An arginine on one of the target's helices stood out at this site: in the starting model, the binder met it with both acidic and aliphatic side chains. The target was the regulator of nucleoside diphosphate kinase from Alphaproteobacteria, and the binder was a two-helix, 65-residue minibinder.

Target sequence: MAPEKKIRRKPSITVTRSDHERLSRLAEAHTQRDPEVSGELLTELDRARIVKDGKIGADVVCMGSTLRFTSDLGDDRTVTLVFPGEADIASGNVSVLTPIGAALIGLSAGQSIDWSARDGRVHRLTVERVEAPAPGAEPAAKRVLG

Starting binder: SPPSIIEIILILDQLYFDVLEYIDYIEKNNEDSDKKREAEEIAKELEEMEERVFDIYEERMKERQ

In silico complex, binder last:
């Protein structure tokens, strides 16, 4: 039985308890300086599914995930989603506190999201693949390497 | 190979965040208000650059028609 999805809104994201707390604190700390991205992230966190640490599905984009996404602009990129102090575009590390990072967090492989660019048009990102966070940087549960 | 439009947007978004962090540093240390004002202008210009990057992409899409 497949759940029905609301067409007008993003799907509810799934985050671990610890990430929910850390992301909420991060977003609240930036509401004055960057209210648009912080507000969007807080809105998503308010309606997020919270799971216990270590109980998040391997195909869900979480903090530290490496994911491949495509766009209706023709992009096909692999990035790692990180907190702002760890951002490094040359290494593929994209901050969650950016419009694209905030759009990707909590999505599952195969899901798409619409977001409005400054040109007034809706643009689409699709998560194609999610890789478990790298060993030694992440939670107790590890994926078996093939 | 040349960077994609999303790669350009990612770079601009990171630079924007770094400028905001610098503004917070200036405020936290009660430093020169002129430096803060200049940094705020740079942040605004980065937002405008993002919009222009999307405008350029849209223009190229029309030329392909």
């Amino acid at each position: 039985m497949a759940p029905e999805k609301k067409i007008r809104r993003k799907p509810s994201i799934t985050v671990t308890r610890s990430d929910h707390e850390r992301l909420s604190r991060l977003a609240e700390a930036h509401t004055q300086r960057d209210p648009e991205v912080s507000g969007e992230l807080l809105t998503e966190l308010d309606r997020a599914r919270i799971v216990k640490d270590g109980k998040i599905g391997a195909d869900v984009v979480c903090m530290g995930s490496t994911l491949r996404f495509t766009s209706d602009l023709g992009d096909d990129r692999t990035v790692t989603l990180v907190f702002p102090g760890e951002a490094d575009i040359a290494s593929g590390n994209v901050s969650v506190l950016t419009p694209i990072g905030a759009a990707l967090i909590g999505l599952s492989a195969g899901q798409s999201i619409d977001w409005s660019a400054r040109d007034g048009r809706v643009h689409r990102l699709t998560v194609e693949r999610v890789e478990a966070p790298a060993p030694g940087a992440e939670p107790a549960a590890k994926r078996v390497l093939g | 190979s040349p960077p994609s439009i999303i790669e350009i947007i990612l770079i601009l978004d990171q630079l924007y965040f770094d400028v905001l962090e610098y503004i917070d540093y200036i405020e936290k240390n009660n430093e020169d208000s002129d430096k803060k004002r200049e940094a705020e202008e740079i942040a605004k210009e980065l937002e405008e650059m993002e919009e222009r990057v999307f405008d350029i992409y849209e223009e190229r899409m029309k030329e392909r028609q």

All structures and shifts in binding described here were computed, and none was measured. Each variant was built on the parent sequence, meaning the best design at that point.

## Variant 1: I11M, Q14N, D24N

On binder helix 1, Ile11 and Gln14 touched the target's Ile89, and Asp24 formed a salt bridge with that arginine, Arg33. Predicted binding was weaker. No reliable pose emerged, so contacts could not show which change was responsible.

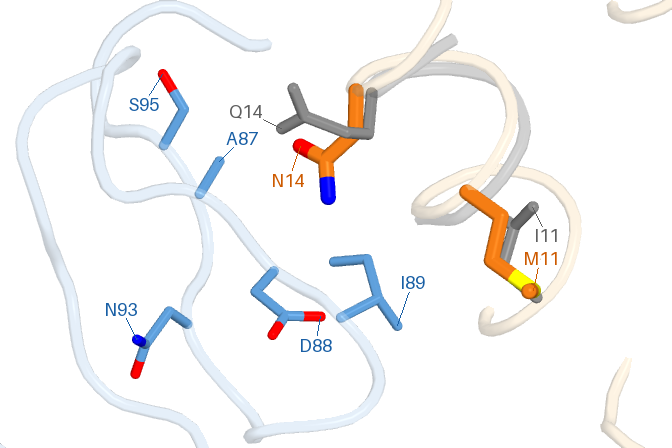
Q14N and I11M near target Ala87, Ile89 and Ser95, with old side chains gray, new ones orange and target residues blue. Here and below, any dashes link polar atoms that lie close in one sampled model; a bond that most other predictions lack is treated as absent in the text.

## Variant 2: Q14L, E47D

Gln14 rested on the target's Ile89, and Glu47, on binder helix 2, lay against its Arg118. The pair scored below the parent sequence. This complex was also too uncertain to interpret.

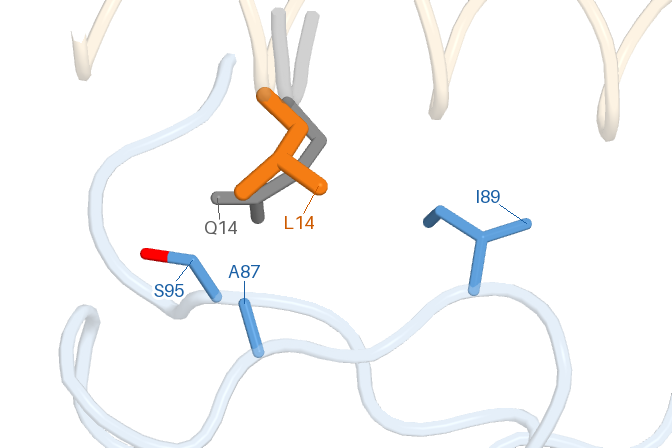
Q14L beside target Ala87, Ile89 and Ser95.

## Variant 3: E21M

Glu21, on helix 1, hydrogen-bonded to the target's His30. Methionine was predicted to improve binding and was kept. It packed against the histidine instead, suggesting that nonpolar contact with the ring was worth more than a hydrogen bond competing with water.

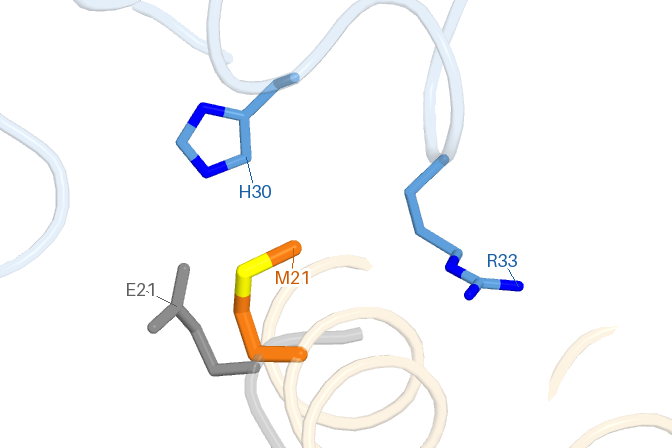
E21M with target His30 and Arg33.

## Variant 4: I6V

Early in helix 1, Ile6 sat among the target's Phe69, Asp75 and Ile100. Valine scored level with the parent sequence and was not adopted. It kept the backbone hydrogen bond to Asp75 and traded Ile100 for target Leu73, apparently an even exchange.

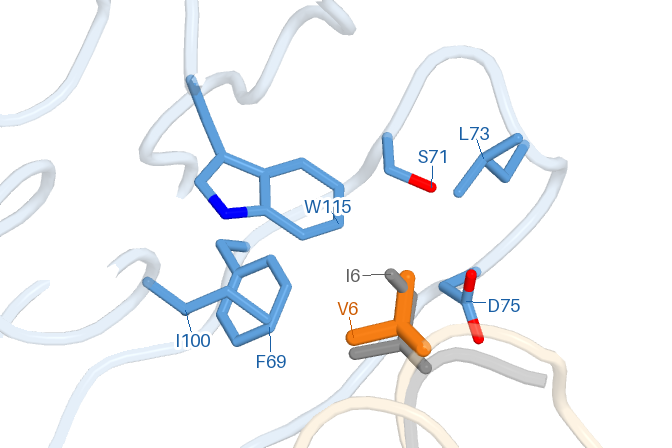
I6V among target Phe69, Leu73, Asp75 and Ile100.

## Variant 5: Q14V

Gln14, the neighbor of target Ile89, was now changed alone. This variant was expected to be a weaker binder. Valine still reached Ile89, but binder Ile6 lost its backbone hydrogen bond to target Asp75. Valine's low helix propensity may have unsettled helix 1.

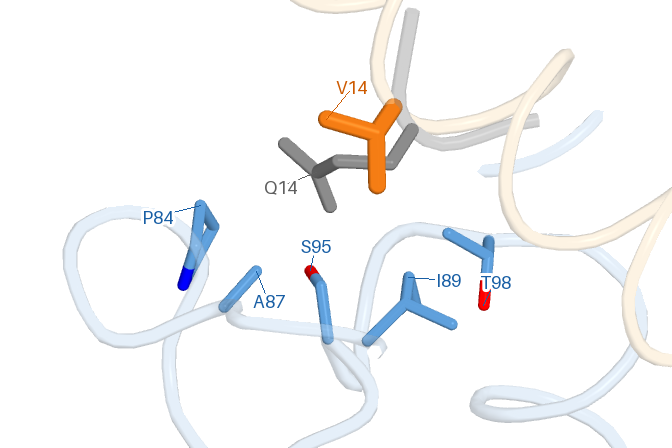
Q14V near target Pro84, Ile89 and Thr98.

## Variant 6: E51S

Glu51, on helix 2, lay against the target's Asp119. With serine, predicted binding was stronger, and the change was carried forward. Ser51 kept the contact and added a hydrogen bond to Asp119. Replacing a negative charge beside a carboxylate with a small donor probably explained the gain.

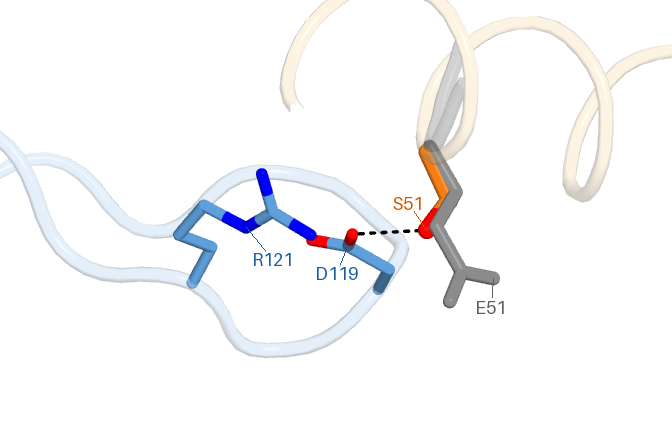
E51S with target Asp119 and Arg121.

## Variant 7: E7L, E47R

Glu7 formed a salt bridge with the target's Arg77, while Glu47 by now had no consistent partner. The variant scored above the parent sequence and replaced it. Leu7 lay against Arg77 without the charge pairing, and Arg47 bridged to target Glu36 despite sitting near the positive target Arg118. Either change could have supplied the benefit.

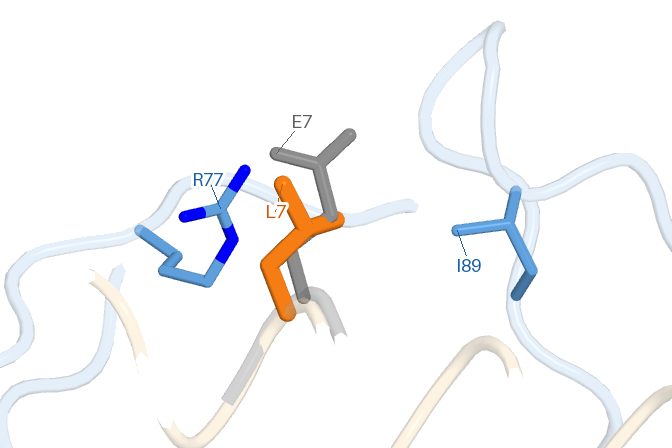
E7L beside target Arg77 and Ile89.

## Variant 8: D24S, V53A, Y57H

Asp24 paired with the target's Arg33. On helix 2, Val53 had no lasting target contact, and Tyr57 touched target Leu73 and hydrogen-bonded to its backbone. Together the changes were predicted to improve binding, and all three were kept.

Ser24 hydrogen-bonded to Arg33, Ala53 stayed out of the interface, and His57 touched Leu73 without the hydrogen bond. These contacts did not explain the gain or single out a change.

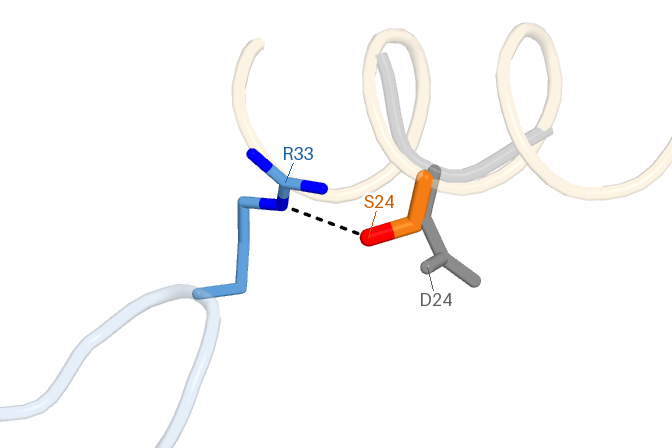
D24S facing target Arg33.

## Variant 9: Q14V

In the updated parent sequence, Gln14 still touched the target's Ile89. Predicted binding was again weaker with valine. That contact survived, but binder Leu10 lost Ile89 and binder Asp13 lost target Pro99. As before, the cost seemed to fall elsewhere along helix 1.

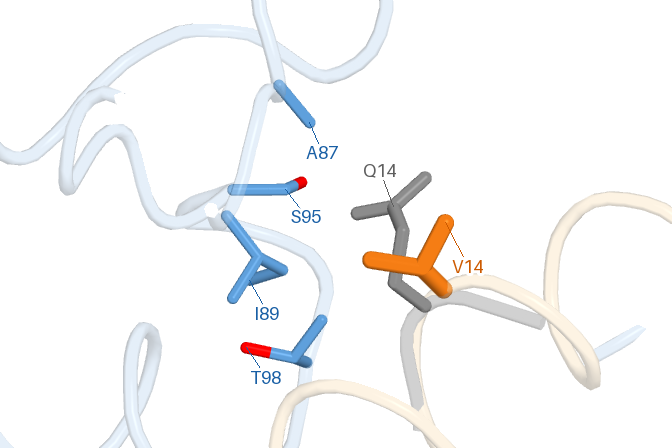
Q14V with target Ala87, Ile89, Ser95 and Thr98.

## Variant 10: H57I

His57 leaned on the target's Leu73. Isoleucine scored below it. The Leu73 contact remained and helix 2 gained others, while binder Ile9 and Ser51 lost their packing against target Trp115 and Asp119, respectively. The branched side chain may have shifted how the binder sat, though the evidence was mixed.

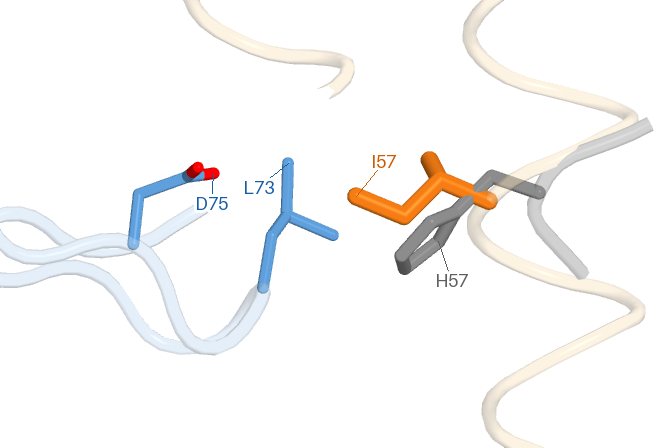
H57I near target Leu73 and Asp75.

## Variant 11: F17Y, E27M

On helix 1, Phe17 nestled among the target's His30, Pro84 and Leu97, and Glu27 formed a salt bridge with its Arg33. Predicted binding was essentially unchanged, so the parent sequence stayed. Tyr17 kept the packing and added a hydrogen bond to His30, while Met27 let go of Arg33. A gain and a loss may have cancelled.

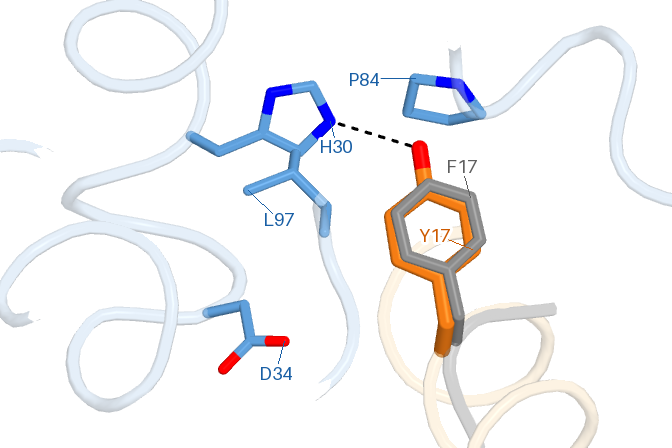
F17Y among target His30, Asp34, Pro84 and Leu97.

## Variant 12: L7F

Leu7 lay against the target's Arg77. Phenylalanine scored about the same and was not retained. The ring also reached target Ile89, but the extra surface apparently added little.

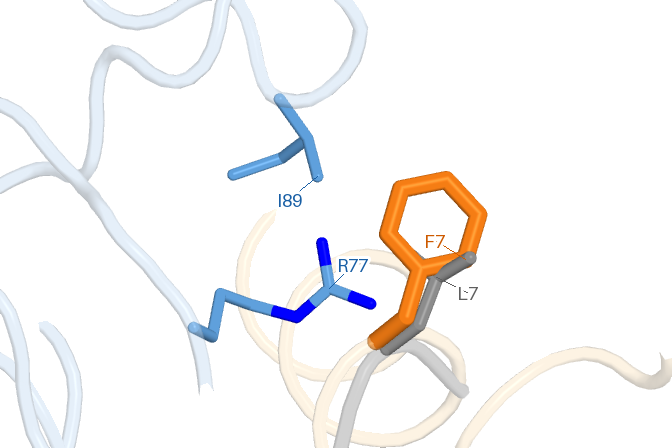
L7F with target Arg77 and Ile89.

## Variant 13: L7P, N30G, E50Q

Leu7 touched target Arg77, the binder's loop residue Asn30 had no regular partner, and Glu50 hydrogen-bonded to the backbone of target Arg118. The result was expected to be a much weaker binder.

Pro7 and Gln50 preserved those contacts, but binder Ser4 and Ile6 lost hydrogen bonds to target Arg77 and Asp75, respectively. Proline distorting the start of helix 1 was a plausible cause, though it was not tested alone.

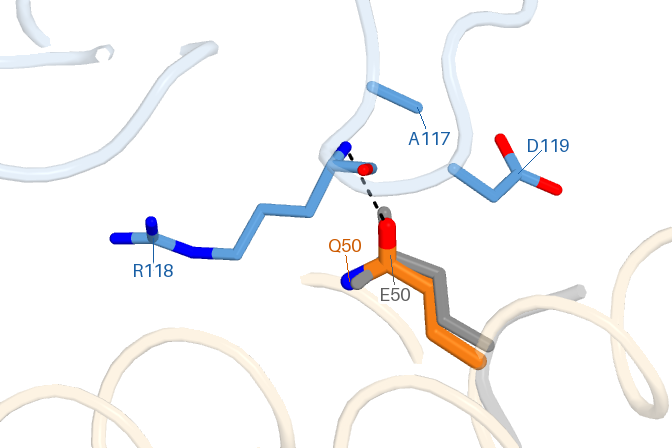
E50Q beside target Ala117, Arg118 and Asp119.

## Variant 14: R47Q

Arg47 bridged to the target's Glu36 and hydrogen-bonded to the backbone of its Arg118. Glutamine made no appreciable difference to predicted binding, and arginine stayed. Gln47 only grazed Arg118, so relief from like-charge repulsion may have offset the lost bonds.

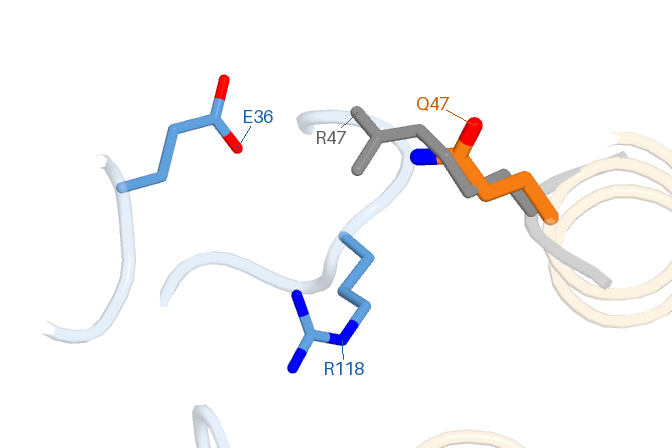
R47Q with target Glu36 and Arg118.

## Variant 15: I23V

Ile23, on helix 1, packed against the target's Arg33. The variant scored on a par with the parent sequence and was set aside. Valine scarcely reached Arg33, which suggested that this contact contributed little.

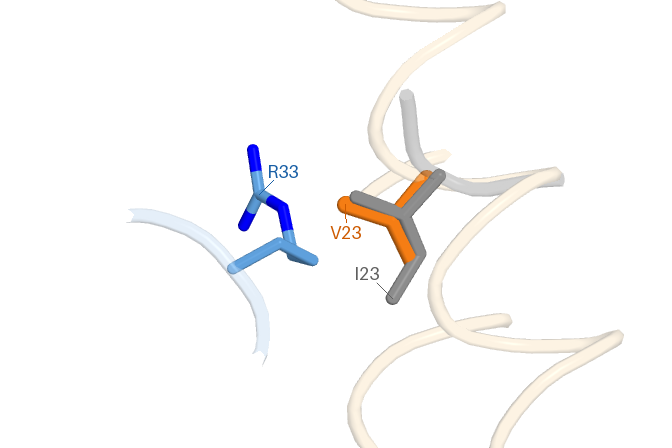
I23V next to target Arg33.

## Variant 16: L10F, E27I

Leu10 sat among the target's Ile89, Val94 and Ile100, and Glu27 paired with its Arg33. Predicted binding was far weaker. Phe10 added target Phe69, but binder Ile6 and Ile9 both came off target Trp115, and Ile27 made no salt bridge. The bulky ring may have wedged helix 1 away, although the two changes were not separated.

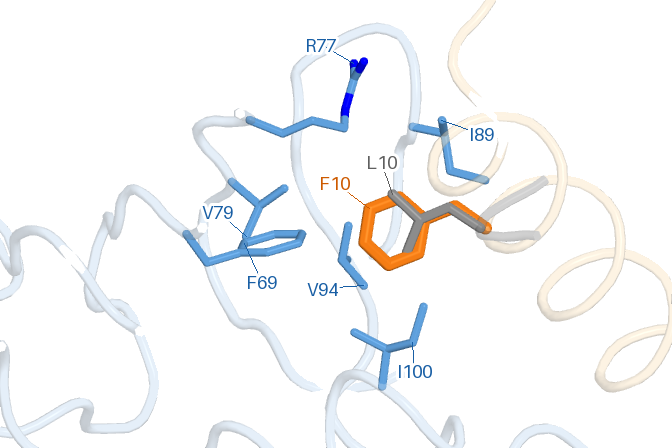
L10F among target Phe69, Ile89, Val94 and Ile100.

## Variant 17: D55P

Asp55, within helix 2, formed a salt bridge with the target's Arg121. Proline was predicted to impair binding severely. It merely brushed target Asp119, the bridge was gone, and binder Asp13 and Tyr16 lost hold of target Arg118. Lacking a backbone NH, proline probably disrupted the helix as well as removing the charge.

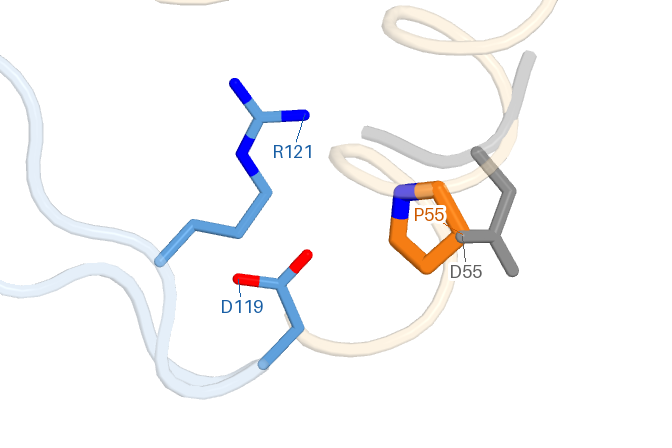
D55P near target Asp119 and Arg121.

## The best design and what the target favored

Variant 8 was the best overall, carrying E7L, E21M, D24S, E47R, E51S, V53A and Y57H. Its predicted binding was far stronger than the starting binder's, and its interface was modelled with confidence.

Final binder: SPPSIILIILILDQLYFDVLMYISYIEKNNEDSDKKREAEEIAKELREMESRAFDIHEERMKERQ

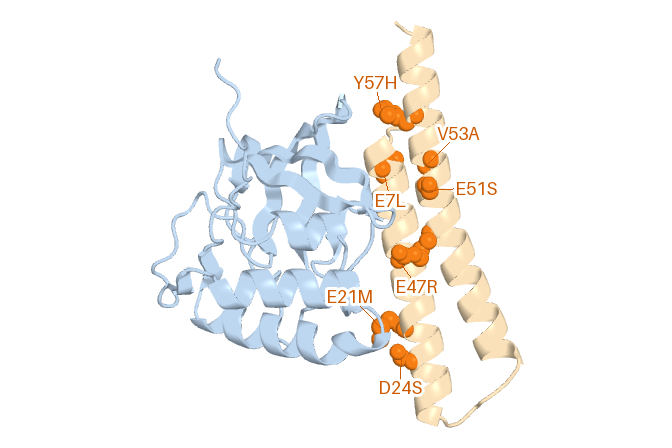
The whole final complex, with the target pale blue, the binder pale orange and side chains that differ from the start as orange spheres.

The predictions favored a nonpolar face on helix 1. It had an aliphatic residue at position 6 against target Phe69, leucine at 10 against target Val94 and Ile100, and an aromatic ring at 17 against target Pro84 and Leu97. Leucine and phenylalanine served equally at 7. Methionine was preferred to glutamate at 21, although its contact with target His30 did not persist in the final model.

Around that face, the favored design met the target's charges with polar partners: Ser24 and Glu27 for Arg33, Asp13 for Arg118, and Asp55 and Glu58 for Arg121. Beside target Asp119, position 51 scored better with a small hydrogen-bond donor than with an acid.

The predictions argued against valine in place of Gln14, isoleucine in place of His57, and proline within the helices. Less certainly, they also disfavored a bulky ring at position 10, even though it touched more of the target.